Client: The residue that catches my eye is a phenylalanine on a strand of my target, an Actinomycetes thioredoxin. Here is the target: MPDDTAGLIELRAEDFEDVLAGNDFLVINFGASWCGPCRAFRTAYTDTADENRDITFALVDVEKQPELRTAFDVEAIPKIAVLRGGALVFAHEGALPEEALQDVLRQVRELDVEELRRAAAASRA

My starting point is this 81-residue minibinder: PSGPNGIFRAMIAFLLRLLREGADPEDVEEAKSIVRSFAKAQAELVRAIAEGDDEEIRRTLARLRILFQRFQRLRERVESR

Predicted starting complex, target first:
Amino acid sequence: MPDDTAGLIELRAEDFEDVLAGNDFLVINFGASWCGPCRAFRTAYTDTADENRDITFALVDVEKQPELRTAFDVEAIPKIAVLRGGALVFAHEGALPEEALQDVLRQVRELDVEELRRAAAASRA
Amino acid sequence: PSGPNGIFRAMIAFLLRLLREGADPEDVEEAKSIVRSFAKAQAELVRAIAEGDDEEIRRTLARLRILFQRFQRLRERVESR
């Protein structure tokens, strides 16, 4: 049984900058209440969050947050975005089995965050 | 606060501001294009780093730099209105 309260945060456009600044490792699940596949995916998402409490897991209702929908170029829901070190390192439209989501997170944990930050900084010059 | 970071974060914040304020459609479309291309290039960079593909890292960094310059010009144009 999925549990909406298992450490998931509801993300709104007005909160986005603060949440991103305060959370170096952030996963966002874009969905809507009318979306059957989104509800079905919620269990895998919640279970993954319960097993990765060092990572922040957020939900965005694309009907209530059209600006976030636009900003993340959400064309189909559910959509998963993973941000690490201020960079968007993974994006996927469609539900993922829990095993696949866990695998993505494992790969993101293996990223050299300092190398990623240096690469991102070099693109500003 | 986590310190200086995320060109992508700045781009998203800017786009969100344009959308909230009902900015000129041409500026909104340019910002959307920049965000989309930057996100794609970041994902490619992550993949290239994981694979140790130095040539792709270099090409992707060059693309990210160009996109950042486009973002700076757009932001400057919007703020001058």

Consultant: That is the target's F90, which follows L88 and V89 in a hydrophobic stretch. Every structure and effect I describe comes from computational prediction, and no experiment confirms any of it. Each mutant is compared with the incumbent, the best design so far.

Client: Is binding to the target diminished in the R65->K mutant?

Consultant: No, it is predicted to be undiminished, though no better. The change keeps a positive charge on the binder's third helix. Neither version settles into a reliable pose, so there are no contacts to compare, and the starting design remains the incumbent.

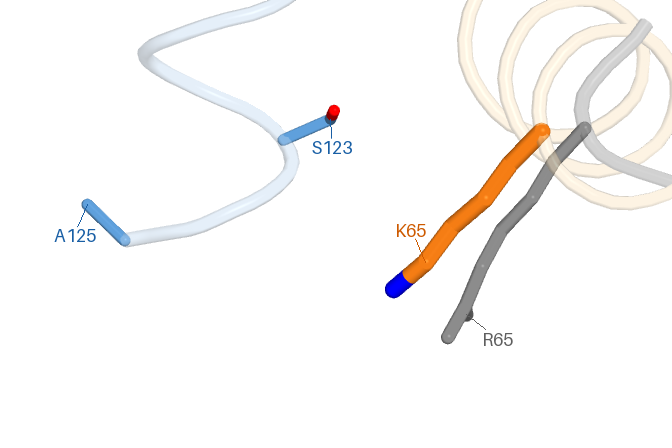
R65->K near target S123 and A125, with the old side chain in gray, the new one in orange and target residues in blue. These views use one predicted model apiece and draw its polar contacts as dashes; the discussion ignores those that don't recur across predictions.

Client: Should I prioritize L15->Q when choosing which binders to make?

Consultant: No, deprioritize it; predicted binding falls. A polar amide replaces a hydrophobic side chain on the first helix. Lost hydrophobic surface could be the cause, but both poses are too uncertain to tell.

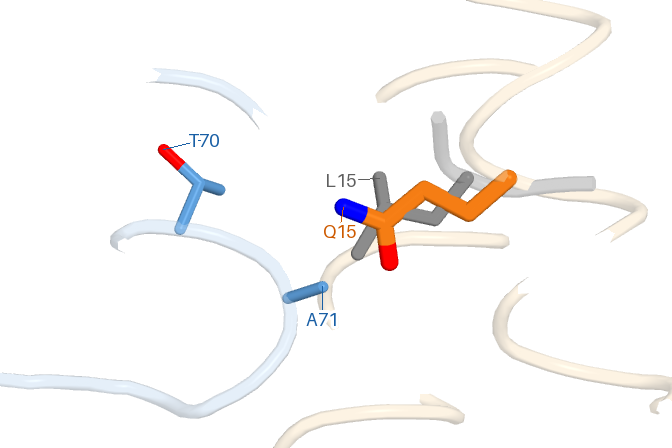
L15->Q, shown with target T70 and A71.

Client: Assess whether K32->R with A43->G damages binding.

Consultant: It doesn't; modelled binding is stable. On the second helix, one change preserves a charge and the other removes a methyl group. The binder still has no convincing placement, and neither change is kept.

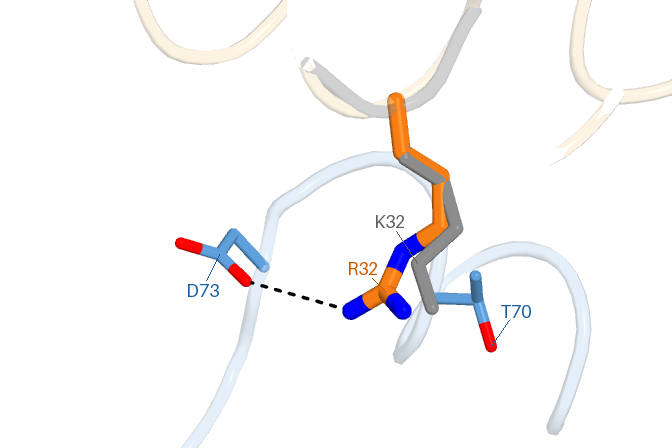
K32->R beside target T70 and D73.

Client: What is the expected binding outcome of F8->I?

Consultant: Probably diminished binding. The first helix trades a broad aromatic ring for a smaller, branched side chain. Hydrophobicity alone may be insufficient here, though there are no trustworthy contacts to confirm that.

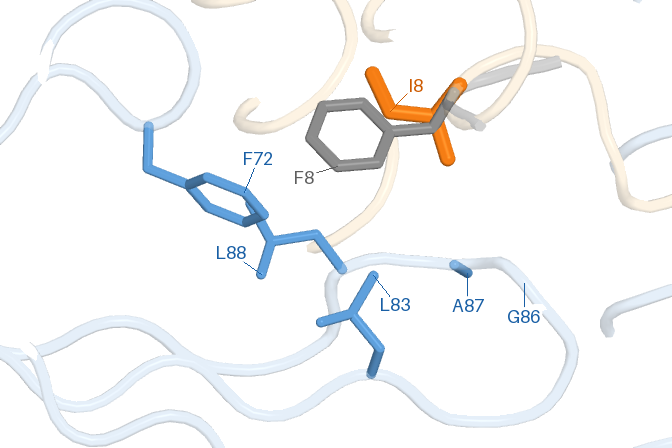
F8->I among target F72, L83 and L88.

Client: Is L19->E with L64->M expected to increase affinity?

Consultant: No; a decrease is expected. The first helix gains a negative charge and the third a more flexible hydrophobic side chain. With the pose unresolved, I can blame neither individually.

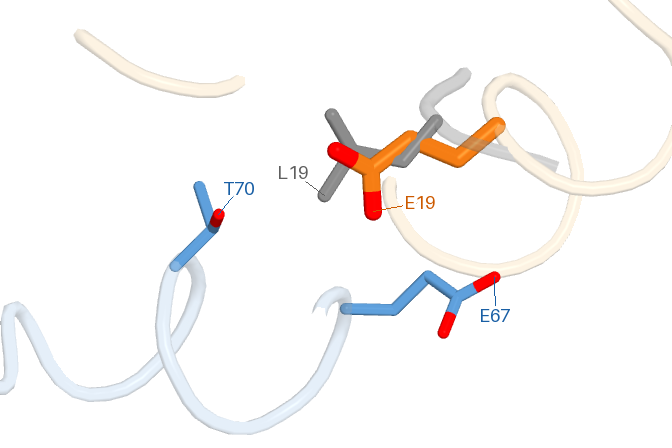
L19->E next to target E67 and T70.

Client: Is binding diminished in the mutant with A13->Y and Q42->W?

Consultant: Yes, it is predicted to be diminished. Large rings arrive on the first and second helices, yet the extra surface produces no dependable pose, and the cause of the drop stays unclear.

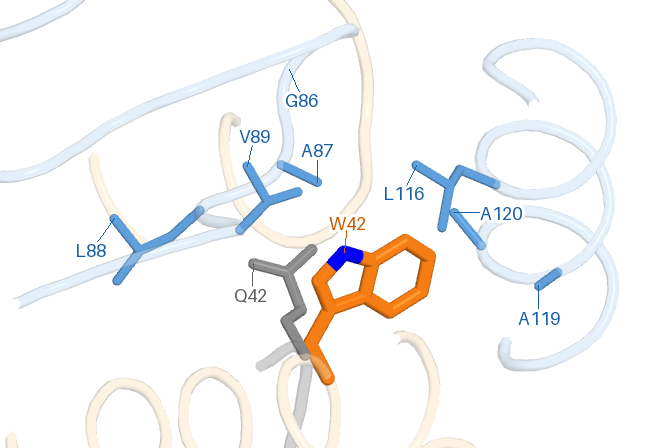
Q42->W with target G86 through V89, L116, A119 and A120.

Client: Should L16->M be a priority?

Consultant: No particular reason; computed binding is essentially unchanged. Methionine keeps this first-helix position hydrophobic and similar in size. The placement remains uncertain, and the leucine stays.

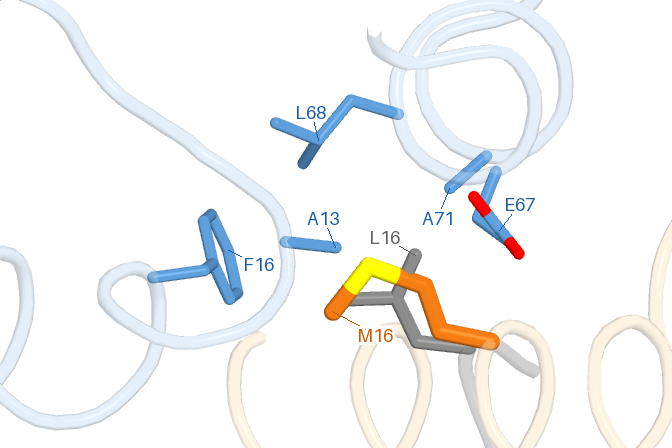
L16->M near target F16, E67, L68 and A71.

Client: Assess whether L15->D with Q42->N damages binding.

Consultant: It does; predicted binding suffers. Binder position 15 becomes charged, and the amide at 42 gets shorter. That echoes the polar change L15->Q, but this is a pair of changes with no firm pose to interpret.

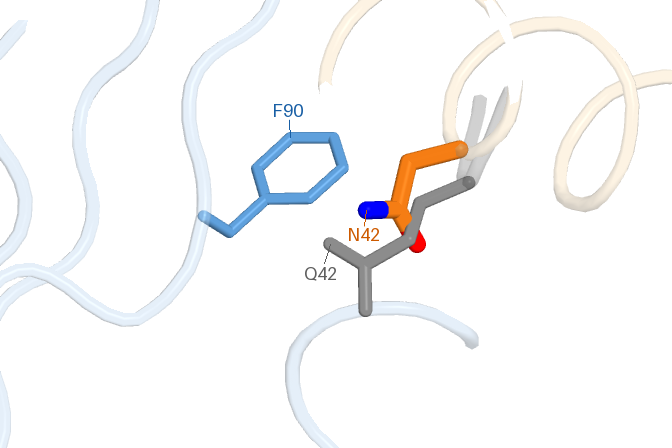
Q42->N near target F90, with the old binder laid onto the new pose.

Client: What outcome do you expect from R65->W?

Consultant: Probably diminished binding. Since lysine is tolerated here, a rigid ring may fit less well than a flexible, charged chain. No reliable contacts support that inference, and the starting design is still the incumbent.

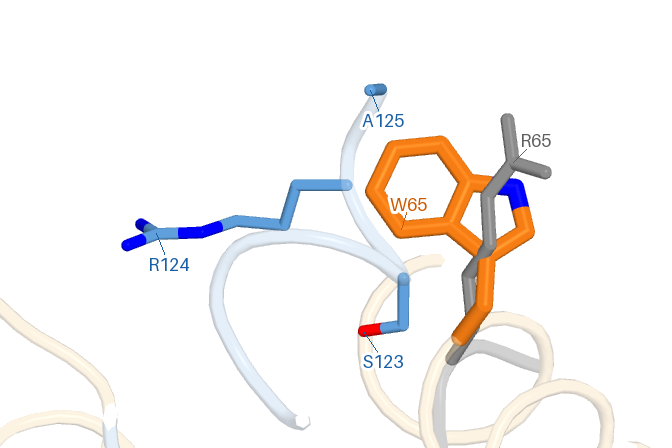
R65->W beside target S123, R124 and A125.

Client: Is A43->V expected to increase affinity?

Consultant: Yes, a large increase is expected. The binder now takes a credible pose, with its V43, on the second helix, just grazing the target's L88, V89 and F90. Valine plausibly reaches toward that hydrophobic strand in a way alanine and glycine cannot, although such light contact hardly explains the whole gain. This mutant becomes the incumbent.

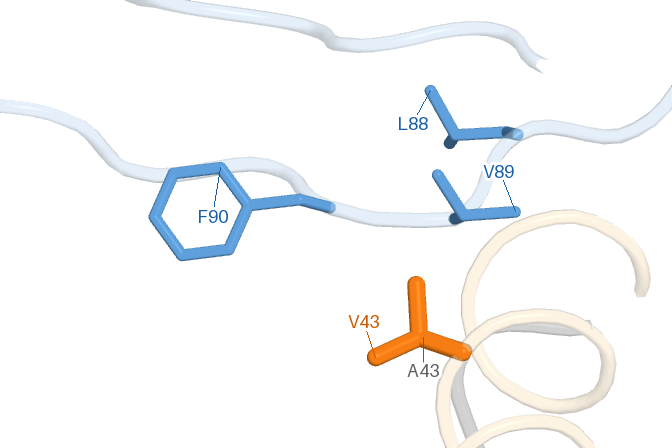
A43->V facing target L88, V89 and F90.

Client: Is binding diminished with L15->W and V43->N together?

Consultant: Yes, greatly, according to the prediction. In the incumbent, the binder's L15 rests against target A71 and its V43 brushes the strand; the mutant has no dependable pose. Tryptophan may crowd the first spot, and a polar amide may suit the second poorly. Either could be responsible.

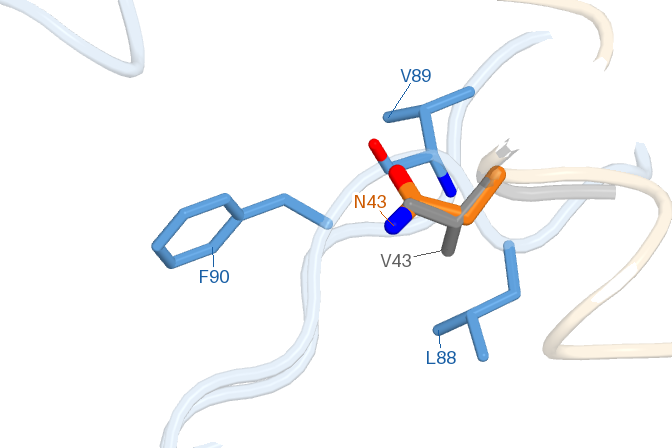
V43->N by target L88, V89 and F90, with the mutant laid onto the earlier design's pose.

Client: Should I prioritize S2->Q with V46->A?

Consultant: Yes, prioritize it; predicted binding rises sharply. Binder position 2, in a loop, has no lasting target contact either way. On the second helix, V46 touches target V89 and L111, whereas A46 touches only V89. Meanwhile the binder's V43 settles against target V89 and F90 and gains a backbone-to-backbone hydrogen bond with L88. A smaller residue at 46 may let the helix sit closer, though neither change is tested alone. Both pass into the new incumbent.

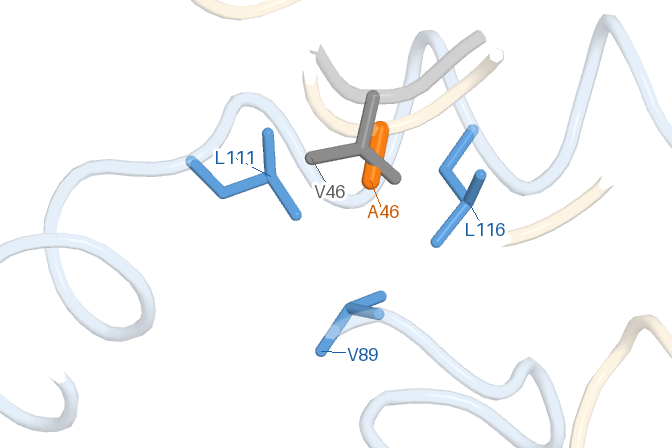
V46->A near target V89, L111 and L116.

Client: Assess whether L19->H with R36->L damages binding.

Consultant: It does; modelled binding suffers badly, and the pose becomes unreliable. In the incumbent, the binder's L19 lies against target E67 and T70, and its R36, on the second helix, against target D73. Leucine cannot complement that acid's charge, and histidine makes position 19 more polar, so both are suspects.

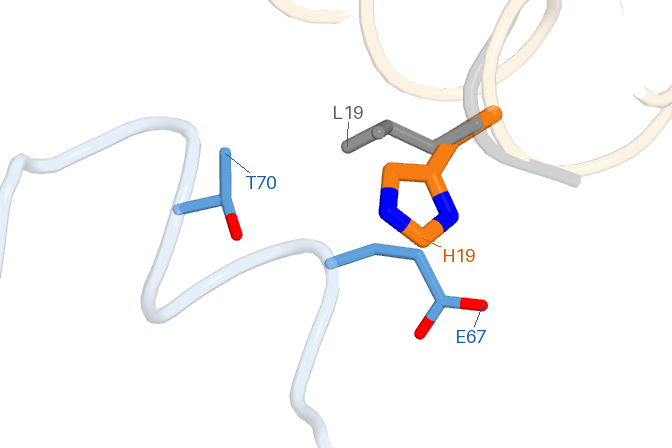
L19->H alongside target E67 and T70.

Client: What is the expected outcome of G6->D with Q42->L?

Consultant: Probably diminished binding. The binder's loop residue 6 goes from grazing target R124 to grazing G86. Its L42 still lies against target A87 and L88 but lacks the hydrogen bond that Q42 makes to the L88 backbone, since leucine has no polar tip. That loss may matter, as may the stiffer loop without glycine.

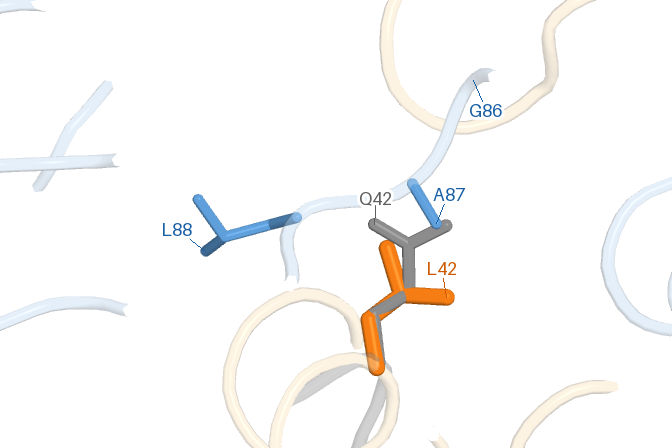
Q42->L beside target G86, A87 and L88.

Client: Is A46->L with R65->Y expected to increase affinity?

Consultant: No; a large decrease is expected, with no credible pose left. The incumbent's A46 sits against target V89, and its R65 against S123 and A125. Leucine may overfill a space where alanine fits, but a ring at 65 is also unfavorable in R65->W, so the blame may be shared.

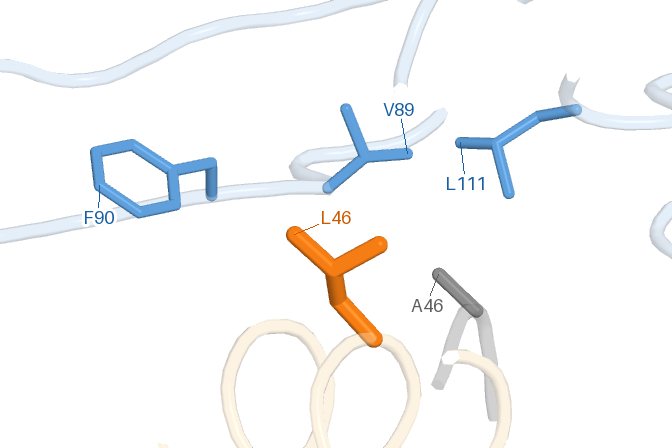
A46->L near target V89, F90 and L111.

Client: Is binding diminished with I12->V and Q42->E?

Consultant: No; it is predicted to be enhanced. On the first helix, V12 keeps isoleucine's contact with target F16 but gives up A71 and F72, and the binder's R9 loses touch with target E17. E42 retains glutamine's contacts with target A87 and L88, including the hydrogen bond to the L88 backbone. The contacts don't explain the gain, and neither change can claim it alone. This mutant is the new incumbent.

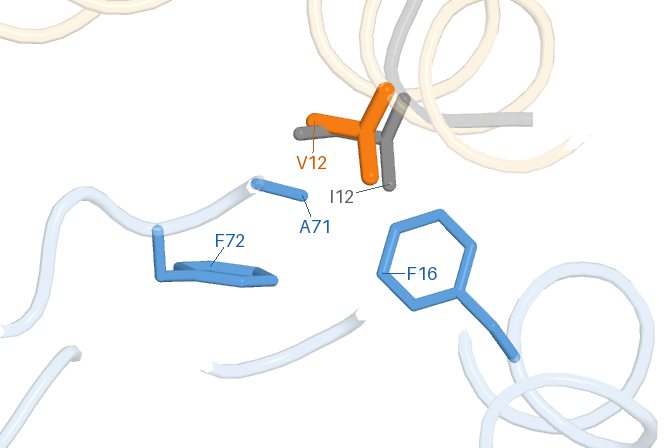
I12->V with target F16, A71 and F72.

Client: Should I prioritize L61->A with R65->E?

Consultant: No particular reason; predicted binding is about the same. On the third helix, L61's contact with target A119 gives way to a backbone hydrogen bond between A61 and target S123. R65 touches target S123 and hydrogen-bonds to the A122 backbone, whereas E65 lies against target R124. The binder's P4 and N5 also reach target R117, and N5 meets A87, while its I7 leaves R124. Gains and losses seem to cancel, so the incumbent stands.

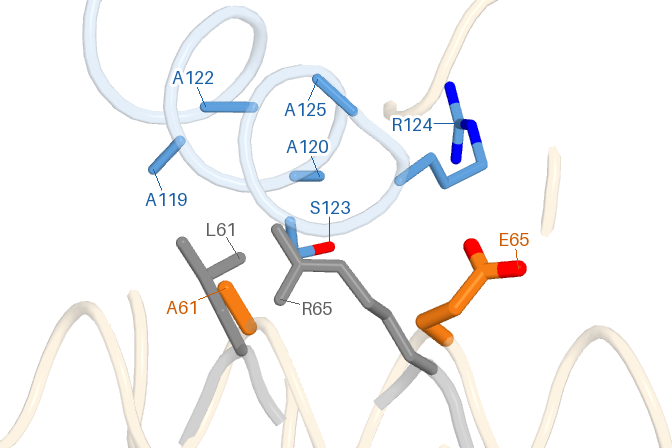
R65->E and L61->A near target A119, A122, S123 and R124.

Client: Which design comes out best overall?

Consultant: The one carrying S2->Q, I12->V, Q42->E, A43->V and V46->A. It is predicted to bind far better than the start, with a confidently modelled interface. Its sequence is: PQGPNGIFRAMVAFLLRLLREGADPEDVEEAKSIVRSFAKAEVELARAIAEGDDEEIRRTLARLRILFQRFQRLRERVESR

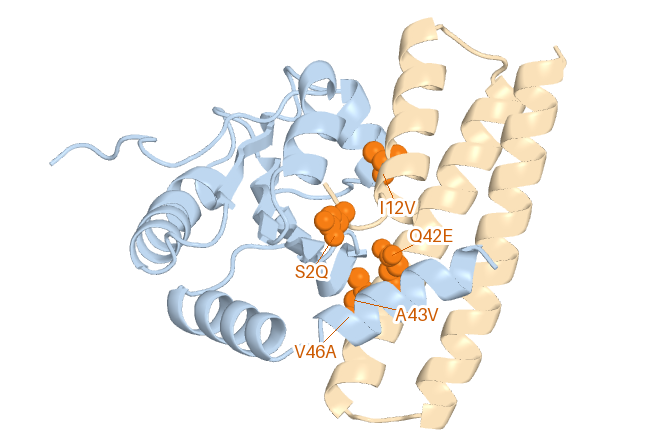
The whole final complex, with the target in pale blue, the binder in pale orange and side chains that differ from the start as orange spheres.

Client: So what does this target want from a binder?

Consultant: The predictions favor a close fit along the target's strand from A87 to F90. That means a compact hydrophobic residue at binder position 43, where valine is the only gain traced to a single change, a small one at 46, and glutamate or glutamine at 42 to reach the L88 backbone.

On the first helix they favor nonpolar side chains: F8 against target F72, L83 and L88, V12 and L16 against target F16, L15 against target A71, and L19 against target E67 and T70. At the edges, the binder's R36 forms a salt bridge with target D73, while its I49, L61, R65 and F68 meet the target's C-terminal helix, where the modelled contacts seem more adaptable.

Single changes argue against isoleucine at binder position 8, glutamine at 15 and tryptophan at 65, although those comparisons lack reliable poses. Paired changes suggest avoiding bulk at 15 or 46, polar residues at 19 or 43, and loss of the charge at 36 or the hydrogen bond at 42.